# Nanobody variants against a peptidyl-prolyl cis-trans isomerase

The target is a peptidyl-prolyl cis-trans isomerase: MSQARSGNTVRIHYTGRLADGTVFDSSDGKAPLEFTLGESQVIPGFEEAVTGMEPGQESTVTIPSDRAYGAHKSELVFDVPRAQFPEDLDPQVGQQLQMTNGDQTAVVTVAEVQDGSVKLDANHPLAGKDLTFDIALVEVS

The starting nanobody, numbered sequentially like the target: QLQLVESGGGLVQAGGSMRLSCAASRNIYFRSMGWHRQAPGKQRELVAKIEDGTPDYADSVKGRFTISRDNTKNTVYLQMNSLKVEDTAVYYCAAESYLGRYPYWGQGTQVTVSS

Predicted starting complex, target first:
Amino acid sequence: MSQARSGNTVRIHYTGRLADGTVFDSSDGKAPLEFTLGESQVIPGFEEAVTGMEPGQESTVTIPSDRAYGAHKSELVFDVPRAQFPEDLDPQVGQQLQMTNGDQTAVVTVAEVQDGSVKLDANHPLAGKDLTFDIALVEVS
Amino acid sequence: QLQLVESGGGLVQAGGSMRLSCAASRNIYFRSMGWHRQAPGKQRELVAKIEDGTPDYADSVKGRFTISRDNTKNTVYLQMNSLKVEDTAVYYCAAESYLGRYPYWGQGTQVTVSS
Repeated sequence: MSQARSGNTVRIHYTGRLADGTVFDSSDGKAPLEFTLGESQVIPGFEEAVTGMEPGQESTVTIPSDRAYGAHKSELVFDVPRAQFPEDLDPQVGQQLQMTNGDQTAVVTVAEVQDGSVKLDANHPLAGKDLTFDIALVEVS
Repeated sequence: QLQLVESGGGLVQAGGSMRLSCAASRNIYFRSMGWHRQAPGKQRELVAKIEDGTPDYADSVKGRFTISRDNTKNTVYLQMNSLKVEDTAVYYCAAESYLGRYPYWGQGTQVTVSS
């Protein structure tokens, strides 16, 4: 049995989804993803899920955020008064906006549109998100 | 089949403005989305991208171009201000997946800046 272990190179097909069903990554229509286990080439939870699989095996796993792209940090979420936005700008949830503070430019995501204010989120886009993967192991070498 | 579809190109006078849009045909949230351009006889070059929430601009467009994304529509925009004749090119939407780093390219949209 050629189980996938640290040091092996694996080839896999996968589809990654968020809790709401949004696909954030997929090998659909592409060559299988190839990486070597134990070399931190993918997120830790994904490596853990593939380790021990055999060629031809399929698995569905949900990777908690602390094993994926990390925790969501509440200190990076803040409200901006609607009056600070241009009147013709209609911010929408999920939209990414650039904010400039002196020489620094950051991209933030619109988390919520409220009466009189807009909640912005400066976290990594996948921070705090559990990731569900459908995985099909093609080859171990 | 995932496709990236550009829109918004055309003819504009130097000093003018233009906004490009690019939408993915499938609801995939990409690690990066952005724009490359290719002028006649030149190699394709990065114009601007957003990767993991971090913008990156070519030096030649800093301060004039602004990139933005709408994650719910998997759409990236390029606002181009203070356009110069040397900005004339075919502009290609580009995206990259998270784990696989799979590249995706649009078919391009022509931007022509007249003096």

Every structure and binding effect described here is computed rather than measured.

## 1. I28L and S97K

The binder's Ile28, in CDR1, rests against target Phe24, while its Ser97, in CDR3, hydrogen-bonds to target Asp25. With leucine and lysine in their places, the mutant is predicted to bind worse than the start. It cannot be placed reliably on the target. Lysine could complement aspartate's charge but may be too long for this spot; the leucine may also contribute.

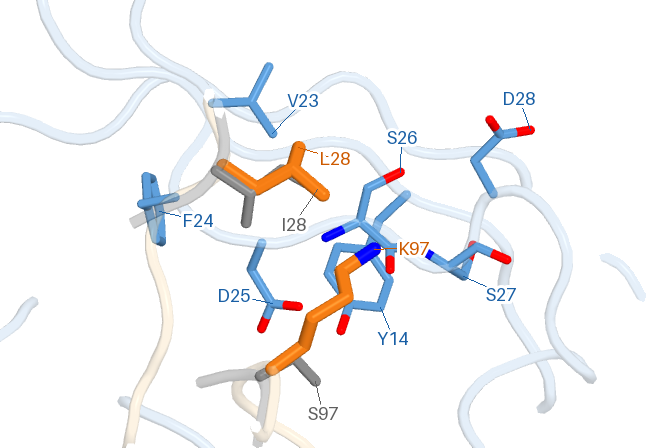
I28L and S97K overlaid on the earlier pose near target Phe24 and Asp25, with old side chains gray, new ones orange and target residues blue. These views use one predicted model apiece and draw its polar contacts as dashes; a bond that most other predictions lack is treated as absent in the text.

## 2. G100R

Gly100 in CDR3 hydrogen-bonds through its backbone to target Tyr14 and Asp25. When it becomes arginine, the modelled interface deteriorates, and no dependable binding geometry emerges. Glycine permits tight turns and close backbone approaches, which a long side chain probably hinders.

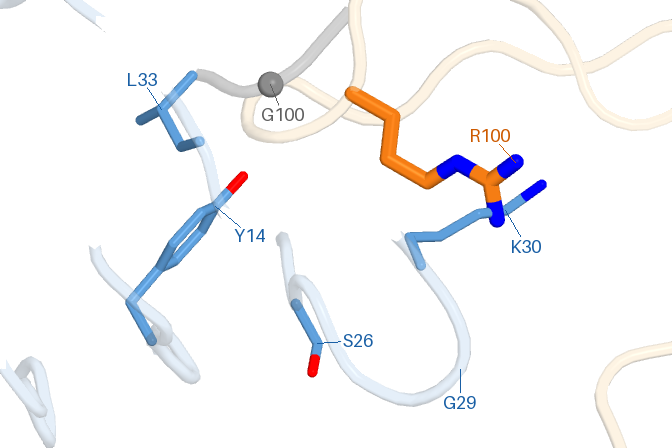
G100R overlaid on the earlier pose, beside target Tyr14, Lys30 and Leu33.

## 3. S97A

Alanine removes only the hydroxyl from binder Ser97, the hydrogen-bond partner of target Asp25. Predicted binding is worse, and the nanobody's position becomes uncertain. Since alanine adds no bulk, the lost hydrogen bond is the likely cause.

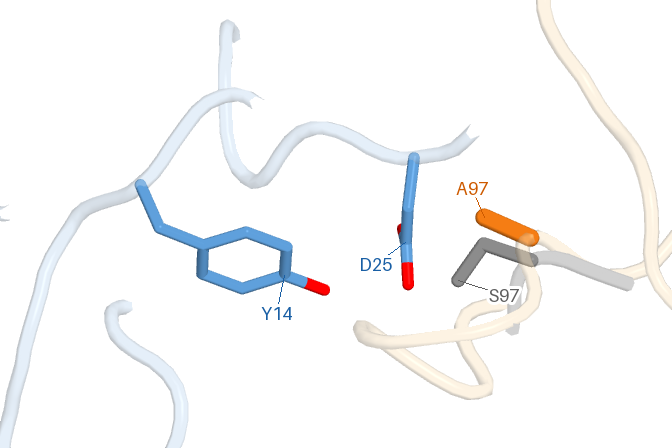
S97A superimposed on the earlier pose, with target Tyr14 and Asp25.

## 4. Y104W

Tyr104, at the end of CDR3, lies against target Lys30. The tryptophan mutant is predicted to bind worse. Either ring can in principle accommodate a lysine, so tryptophan's size may be the problem, but the modelled complex is too uncertain to show this.

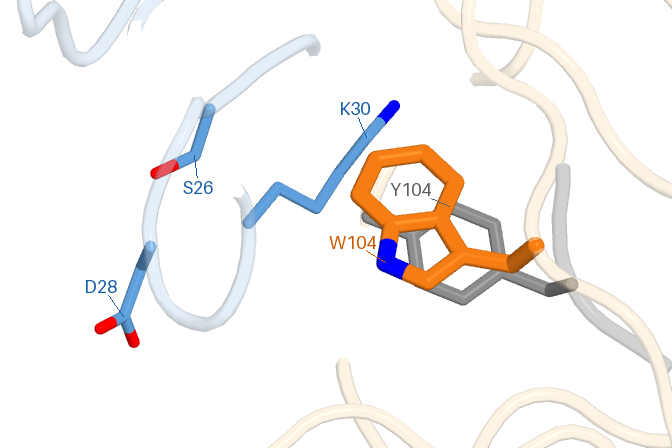
Y104W near target Ser26, Asp28 and Lys30.

## 5. S97A and L99P

Alanine again replaces binder Ser97, partner of target Asp25, and proline replaces Leu99 in the same loop. This leucine nestles among target Tyr14, Leu33, Phe46 and Phe133, and its backbone hydrogen-bonds to Asp25.

The modelled interface deteriorates, leaving no trustworthy pose. Proline lacks both a backbone NH and leucine's reach, but its effect is unclear because S97A is unfavorable by itself.

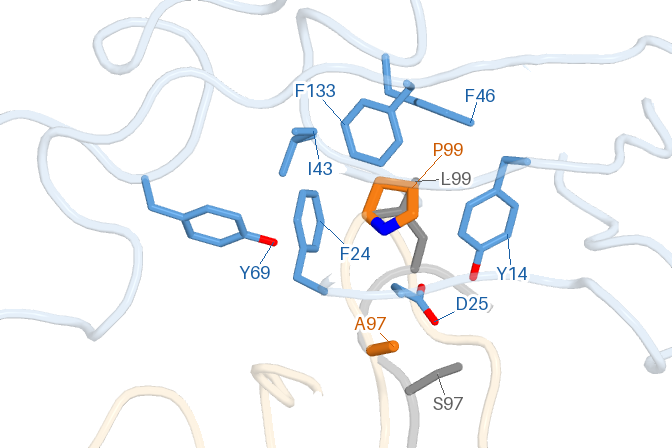
L99P and S97A with target Tyr14, Asp25, Phe46 and Phe133.

## 6. N27L and Y98H

Asn27 in CDR1 only grazes target Thr22 and Val23. Tyr98 in CDR3 sits among target Phe24, Asp25, Tyr69, His124 and Leu126, with a backbone hydrogen bond to Asp25.

With leucine and histidine, respectively, the nanobody is predicted to bind worse and has no well-defined placement. The smaller, more polar histidine may fill tyrosine's site poorly, although the two changes cannot be separated.

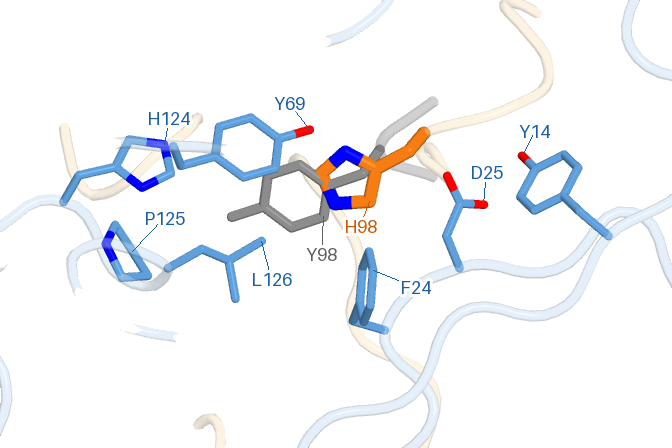
Y98H overlaid on the earlier pose, among target Phe24, Tyr69, His124 and Leu126.

## 7. Y102H

Tyr102 in CDR3 contacts target Tyr14, Ser27 and Lys30 and hydrogen-bonds to the target backbone at Ala31 and Leu33. Histidine here makes predicted binding worse, so the start remains the best design so far. The new contacts are uncertain, but a shorter ring probably cannot reach the same backbone groups.

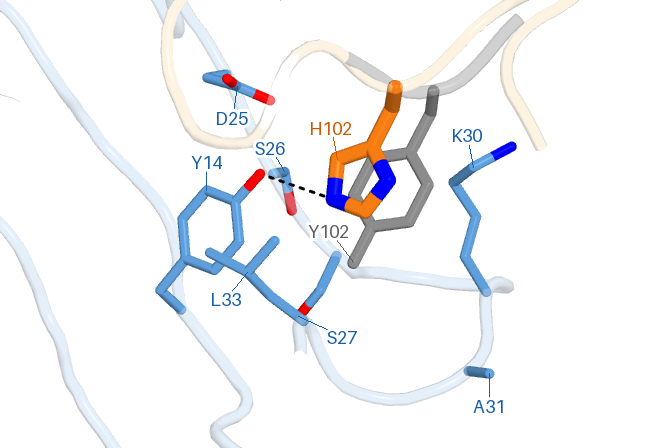
Y102H beside target Tyr14, Lys30, Ala31 and Leu33.

## 8. I28F and Y57W

Binder Ile28, which touches target Phe24, becomes phenylalanine. Tyr57 in CDR2, which leans on target Gln98 and hydrogen-bonds to it, becomes tryptophan. This mutant is predicted to bind far better, and both changes are carried forward.

Phe28 spans target Val23, Phe24 and Asp25. Trp57 gives up the hydrogen bond but covers target Gln98 and Thr105. Elsewhere, binder Asn27 gains a hydrogen bond to target Thr22, and binder Ser97 and Tyr102 settle against target Asp25 and Ser26, respectively. Binder Leu99 loses contact with target Tyr14 and Leu33. Broader aromatic faces plausibly cover the target's strands more fully, though neither change can take the credit alone.

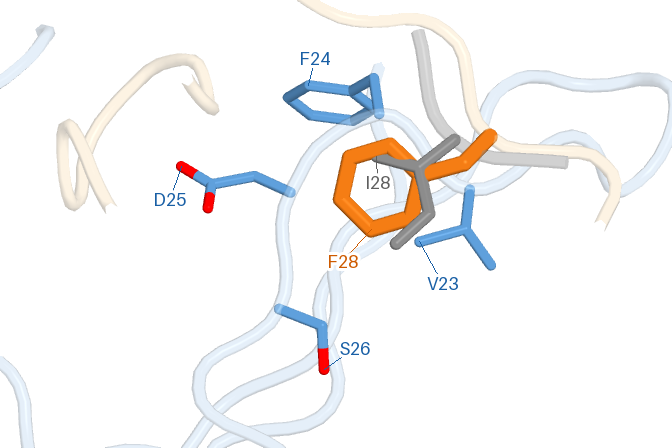
I28F alongside target Val23, Phe24, Asp25 and Ser26.

## 9. F28I and L99P

Binder Phe28, lying across target Val23 to Asp25, returns to isoleucine. Proline replaces binder Leu99, which now touches target Val42, Phe46 and Phe133 and keeps its backbone bond to Asp25.

Against the best design so far, the modelled interface deteriorates sharply, with no reliable arrangement of the partners. The pair may weaken the hold of CDR1 and CDR3 on the same target strand.

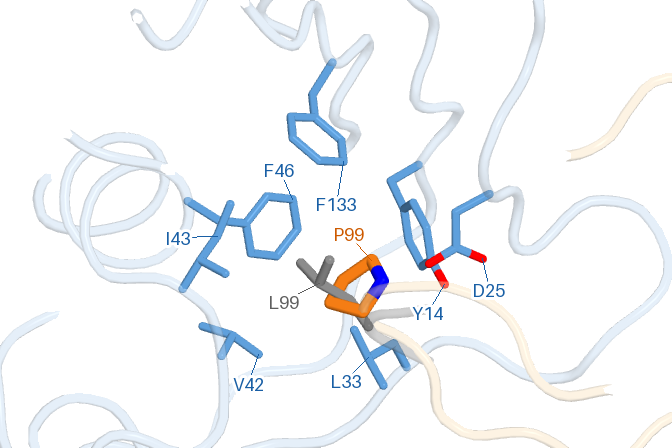
L99P near target Asp25, Val42, Phe46 and Phe133.

## 10. Y98T

Threonine replaces binder Tyr98, which is surrounded by target Phe24, Asp25, Tyr69 and Leu126. Predicted binding is far worse, and the pose is unresolved. Threonine keeps a hydroxyl but lacks the ring, which suggests that this largely hydrophobic site needs a big side chain.

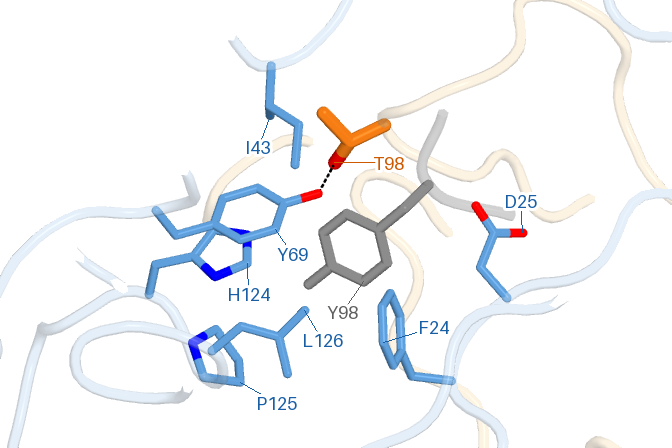
Y98T among target Phe24, Asp25, Tyr69 and Leu126.

## 11. F28I and P103I

Isoleucine replaces both binder Phe28, which covers target Val23 to Asp25, and Pro103 in CDR3, whose backbone hydrogen-bonds to target Lys30. The mutant is predicted to bind worse.

Ile28 reaches only target Phe24, and Ile103 merely brushes Lys30. The contacts that binder Asn27, Ser97 and Tyr102 gain in mutant 8 disappear. In exchange, binder Arg26 recovers its starting salt bridge to target Asp28, and binder Leu99 again meets target Tyr14 and Leu33. Because Trp57 is still in the binder, this reversal suggests that Phe28 organizes the neighboring contacts, though P103I may share responsibility for the outcome.

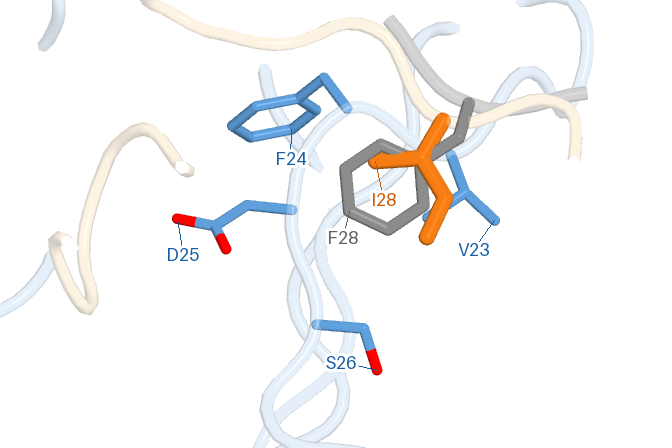
F28I beside target Val23, Phe24, Asp25 and Ser26.

## 12. G53Y and S97R

Gly53 in CDR2, in faint contact with target Val107 and Pro125, becomes tyrosine. Binder Ser97, hydrogen-bonded closely to target Asp25, becomes arginine. The modelled interface deteriorates greatly, and no clear binding mode remains. Both changes add considerable bulk, so crowding at either site is plausible.

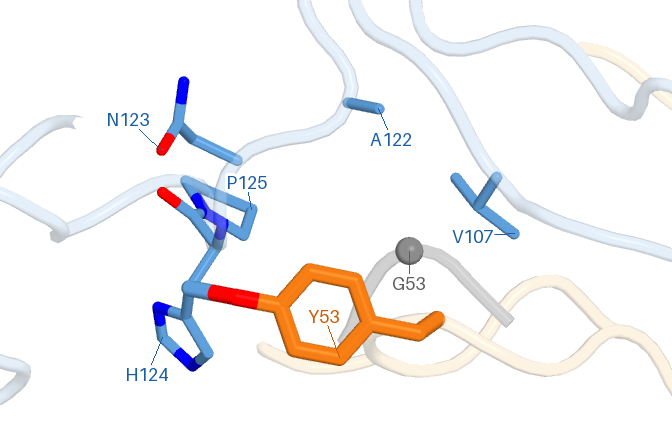
G53Y near target Val107, His124 and Pro125.

## 13. D52M and Y98M

Asp52 in CDR2 touches and hydrogen-bonds to target His124, while binder Tyr98 contacts target Phe24, Asp25, Tyr69 and Leu126. With methionine at both positions, the nanobody is predicted to bind far worse. Its placement is doubtful. Flexible, nonpolar methionine probably reproduces neither aspartate's hydrogen bond nor tyrosine's flat face, but the separate costs are unknown.

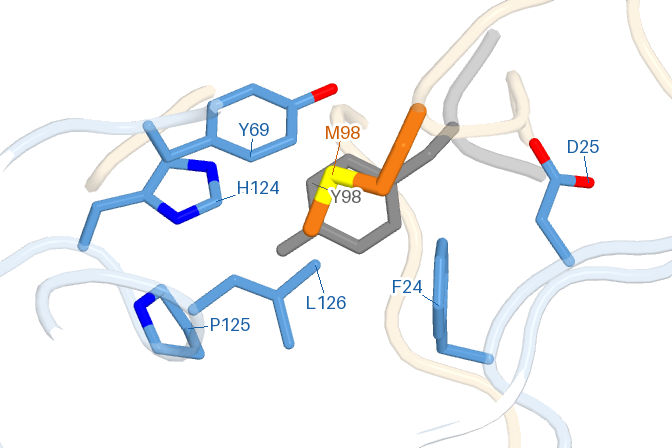
Y98M with target Phe24, Tyr69, His124 and Leu126.

## 14. I50K

Ile50 in CDR2 makes a hydrophobic contact with target Val107. Changing it to lysine worsens predicted binding. The nanobody adopts a different pose, in which Lys50 has no consistent partner on the target. The cost of burying a charge against valine may explain the shift.

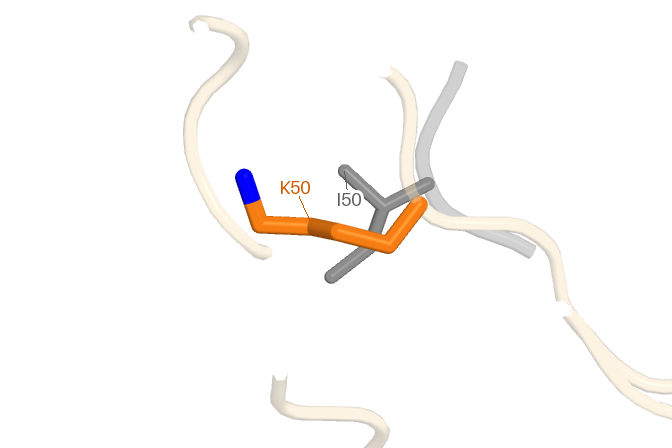
I50K, with the previous binder superimposed on the new pose and no target residue near enough to draw.

## 15. S97T

Binder Ser97 sits against target Asp25 and hydrogen-bonds to it; threonine keeps the hydroxyl and adds a methyl group. The modelled interface improves, making this the best design so far, and S97T is carried forward.

Thr97 retains the hydrogen bond. Binder Phe28 now reaches target Ser26, and binder Leu99 rests against target Tyr14 and Asp25 while leaving Val42. Binder Tyr98 and Gly100 lose their backbone bonds to Asp25. These mixed exchanges do not clearly explain the gain, but threonine's branched side chain may steady the loop.

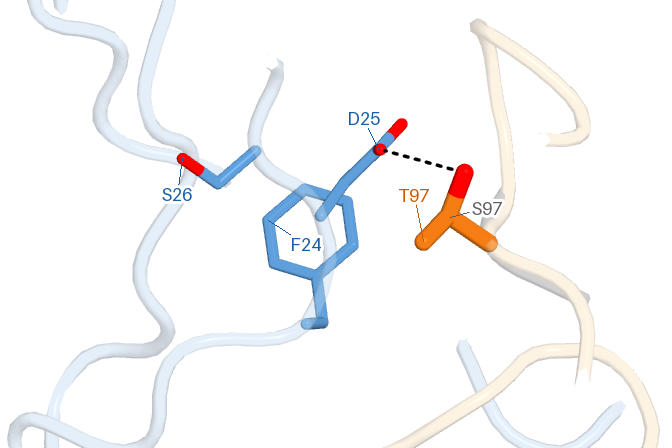
S97T next to target Phe24, Asp25 and Ser26.

## 16. G100M

Methionine replaces binder Gly100, whose backbone still hydrogen-bonds to target Tyr14. The mutant is predicted to bind far worse and cannot be positioned with confidence. Since both charged arginine and neutral methionine are unfavorable here, the constraint is probably space or backbone shape.

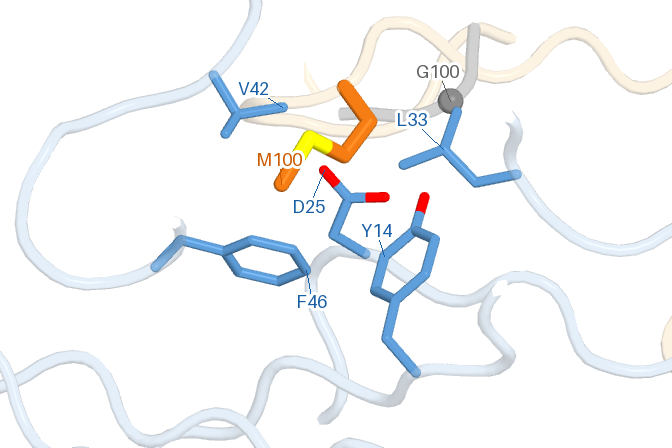
G100M near target Tyr14, Leu33, Val42 and Phe46.

## 17. Y98N

Binder Tyr98, still against target Phe24, Asp25, Tyr69 and Leu126, becomes asparagine. The modelled interface deteriorates severely, without a credible pose. As with threonine, a short polar side chain likely leaves the hydrophobic surface uncovered.

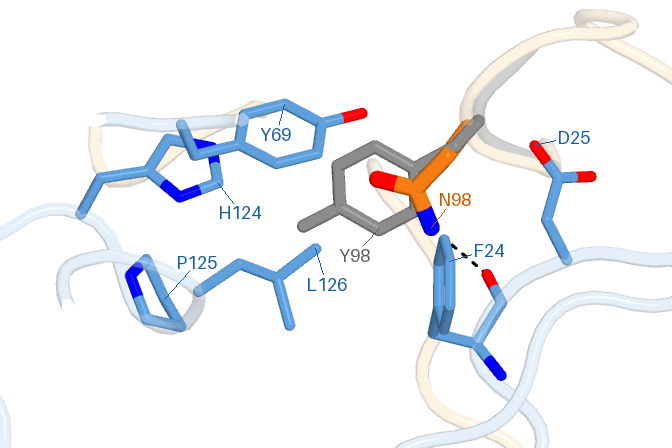
Y98N among target Phe24, Asp25, Tyr69 and Leu126.

## 18. Y98L and Y102E

Leucine replaces binder Tyr98 beside target Phe24, Asp25, Tyr69 and Leu126. Glutamate replaces binder Tyr102, which contacts target Tyr14, Ser26, Ser27, Lys30 and Ala31 and bonds to the backbone of Ala31 and Leu33. Predicted binding is far worse.

Leu98 keeps tyrosine's partners and adds a backbone bond to target Asp25, whereas Glu102 makes only a backbone hydrogen bond with target Lys30. Binder Tyr29 shifts its backbone pairing from target Val23 to Phe24 and trades its packing against Phe24 for contact and a hydrogen bond with target His124. Binder Asn27 no longer rests on target Thr22. Losing the Tyr102 network looks like the larger cost, although this mutant does not isolate it.

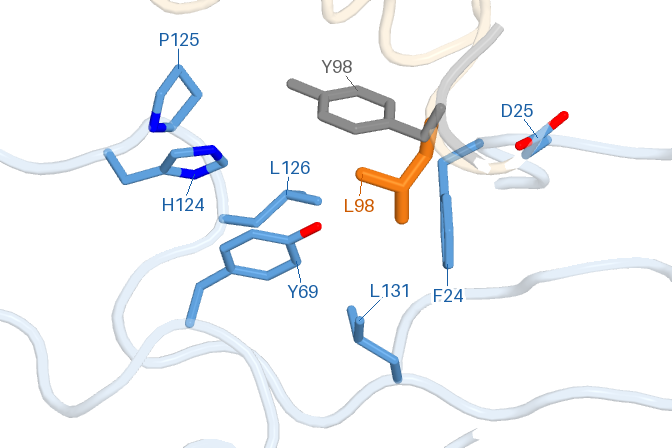
Y98L with target Phe24, Asp25, Tyr69 and Leu126.

## What this target wants from a binder

The best design overall is mutant 15, which carries I28F, Y57W and S97T and is predicted to bind far better than the start: QLQLVESGGGLVQAGGSMRLSCAASRNFYFRSMGWHRQAPGKQRELVAKIEDGTPDWADSVKGRFTISRDNTKNTVYLQMNSLKVEDTAVYYCAAETYLGRYPYWGQGTQVTVSS

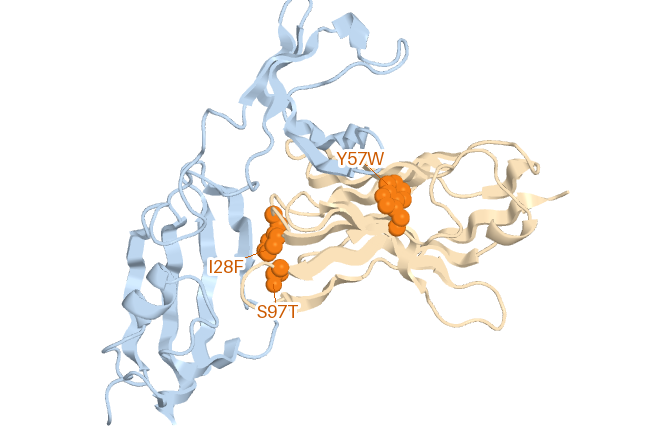
The final complex, with the target pale blue, the binder pale orange and the I28F, Y57W and S97T side chains as orange spheres.

The predictions favor a CDR3 fitted closely around target Asp25 and its hydrophobic surroundings. Binder position 97 needs a small hydroxyl side chain, preferably threonine. Tyrosine suits 98, where it covers target Phe24, Tyr69 and Leu126, and 102, where it reaches the target backbone. Glycine is preferred at 100. Binder Leu99 supplies hydrophobic contact with target Phe46 and Phe133, while binder Pro103 and Tyr104 hold target Lys30.

Beyond CDR3, the predictions favor the binder's aromatic pair Phe28 and Trp57, with hydrophobic Ile50 against target Val107. The best design also keeps binder Asp52 bonded to target His124, and pairs the backbones of binder Tyr29, Arg69 and Asn71 with target Val23, Gln96 and Gly94, respectively.

Single changes argue against removing the binder's hydroxyl at 97, short polar residues at 98, long side chains at 100, histidine at 102, tryptophan at 104 and lysine at 50. Proline at 99 and long basic residues at 97 also look unfavorable, though that evidence comes only from paired changes.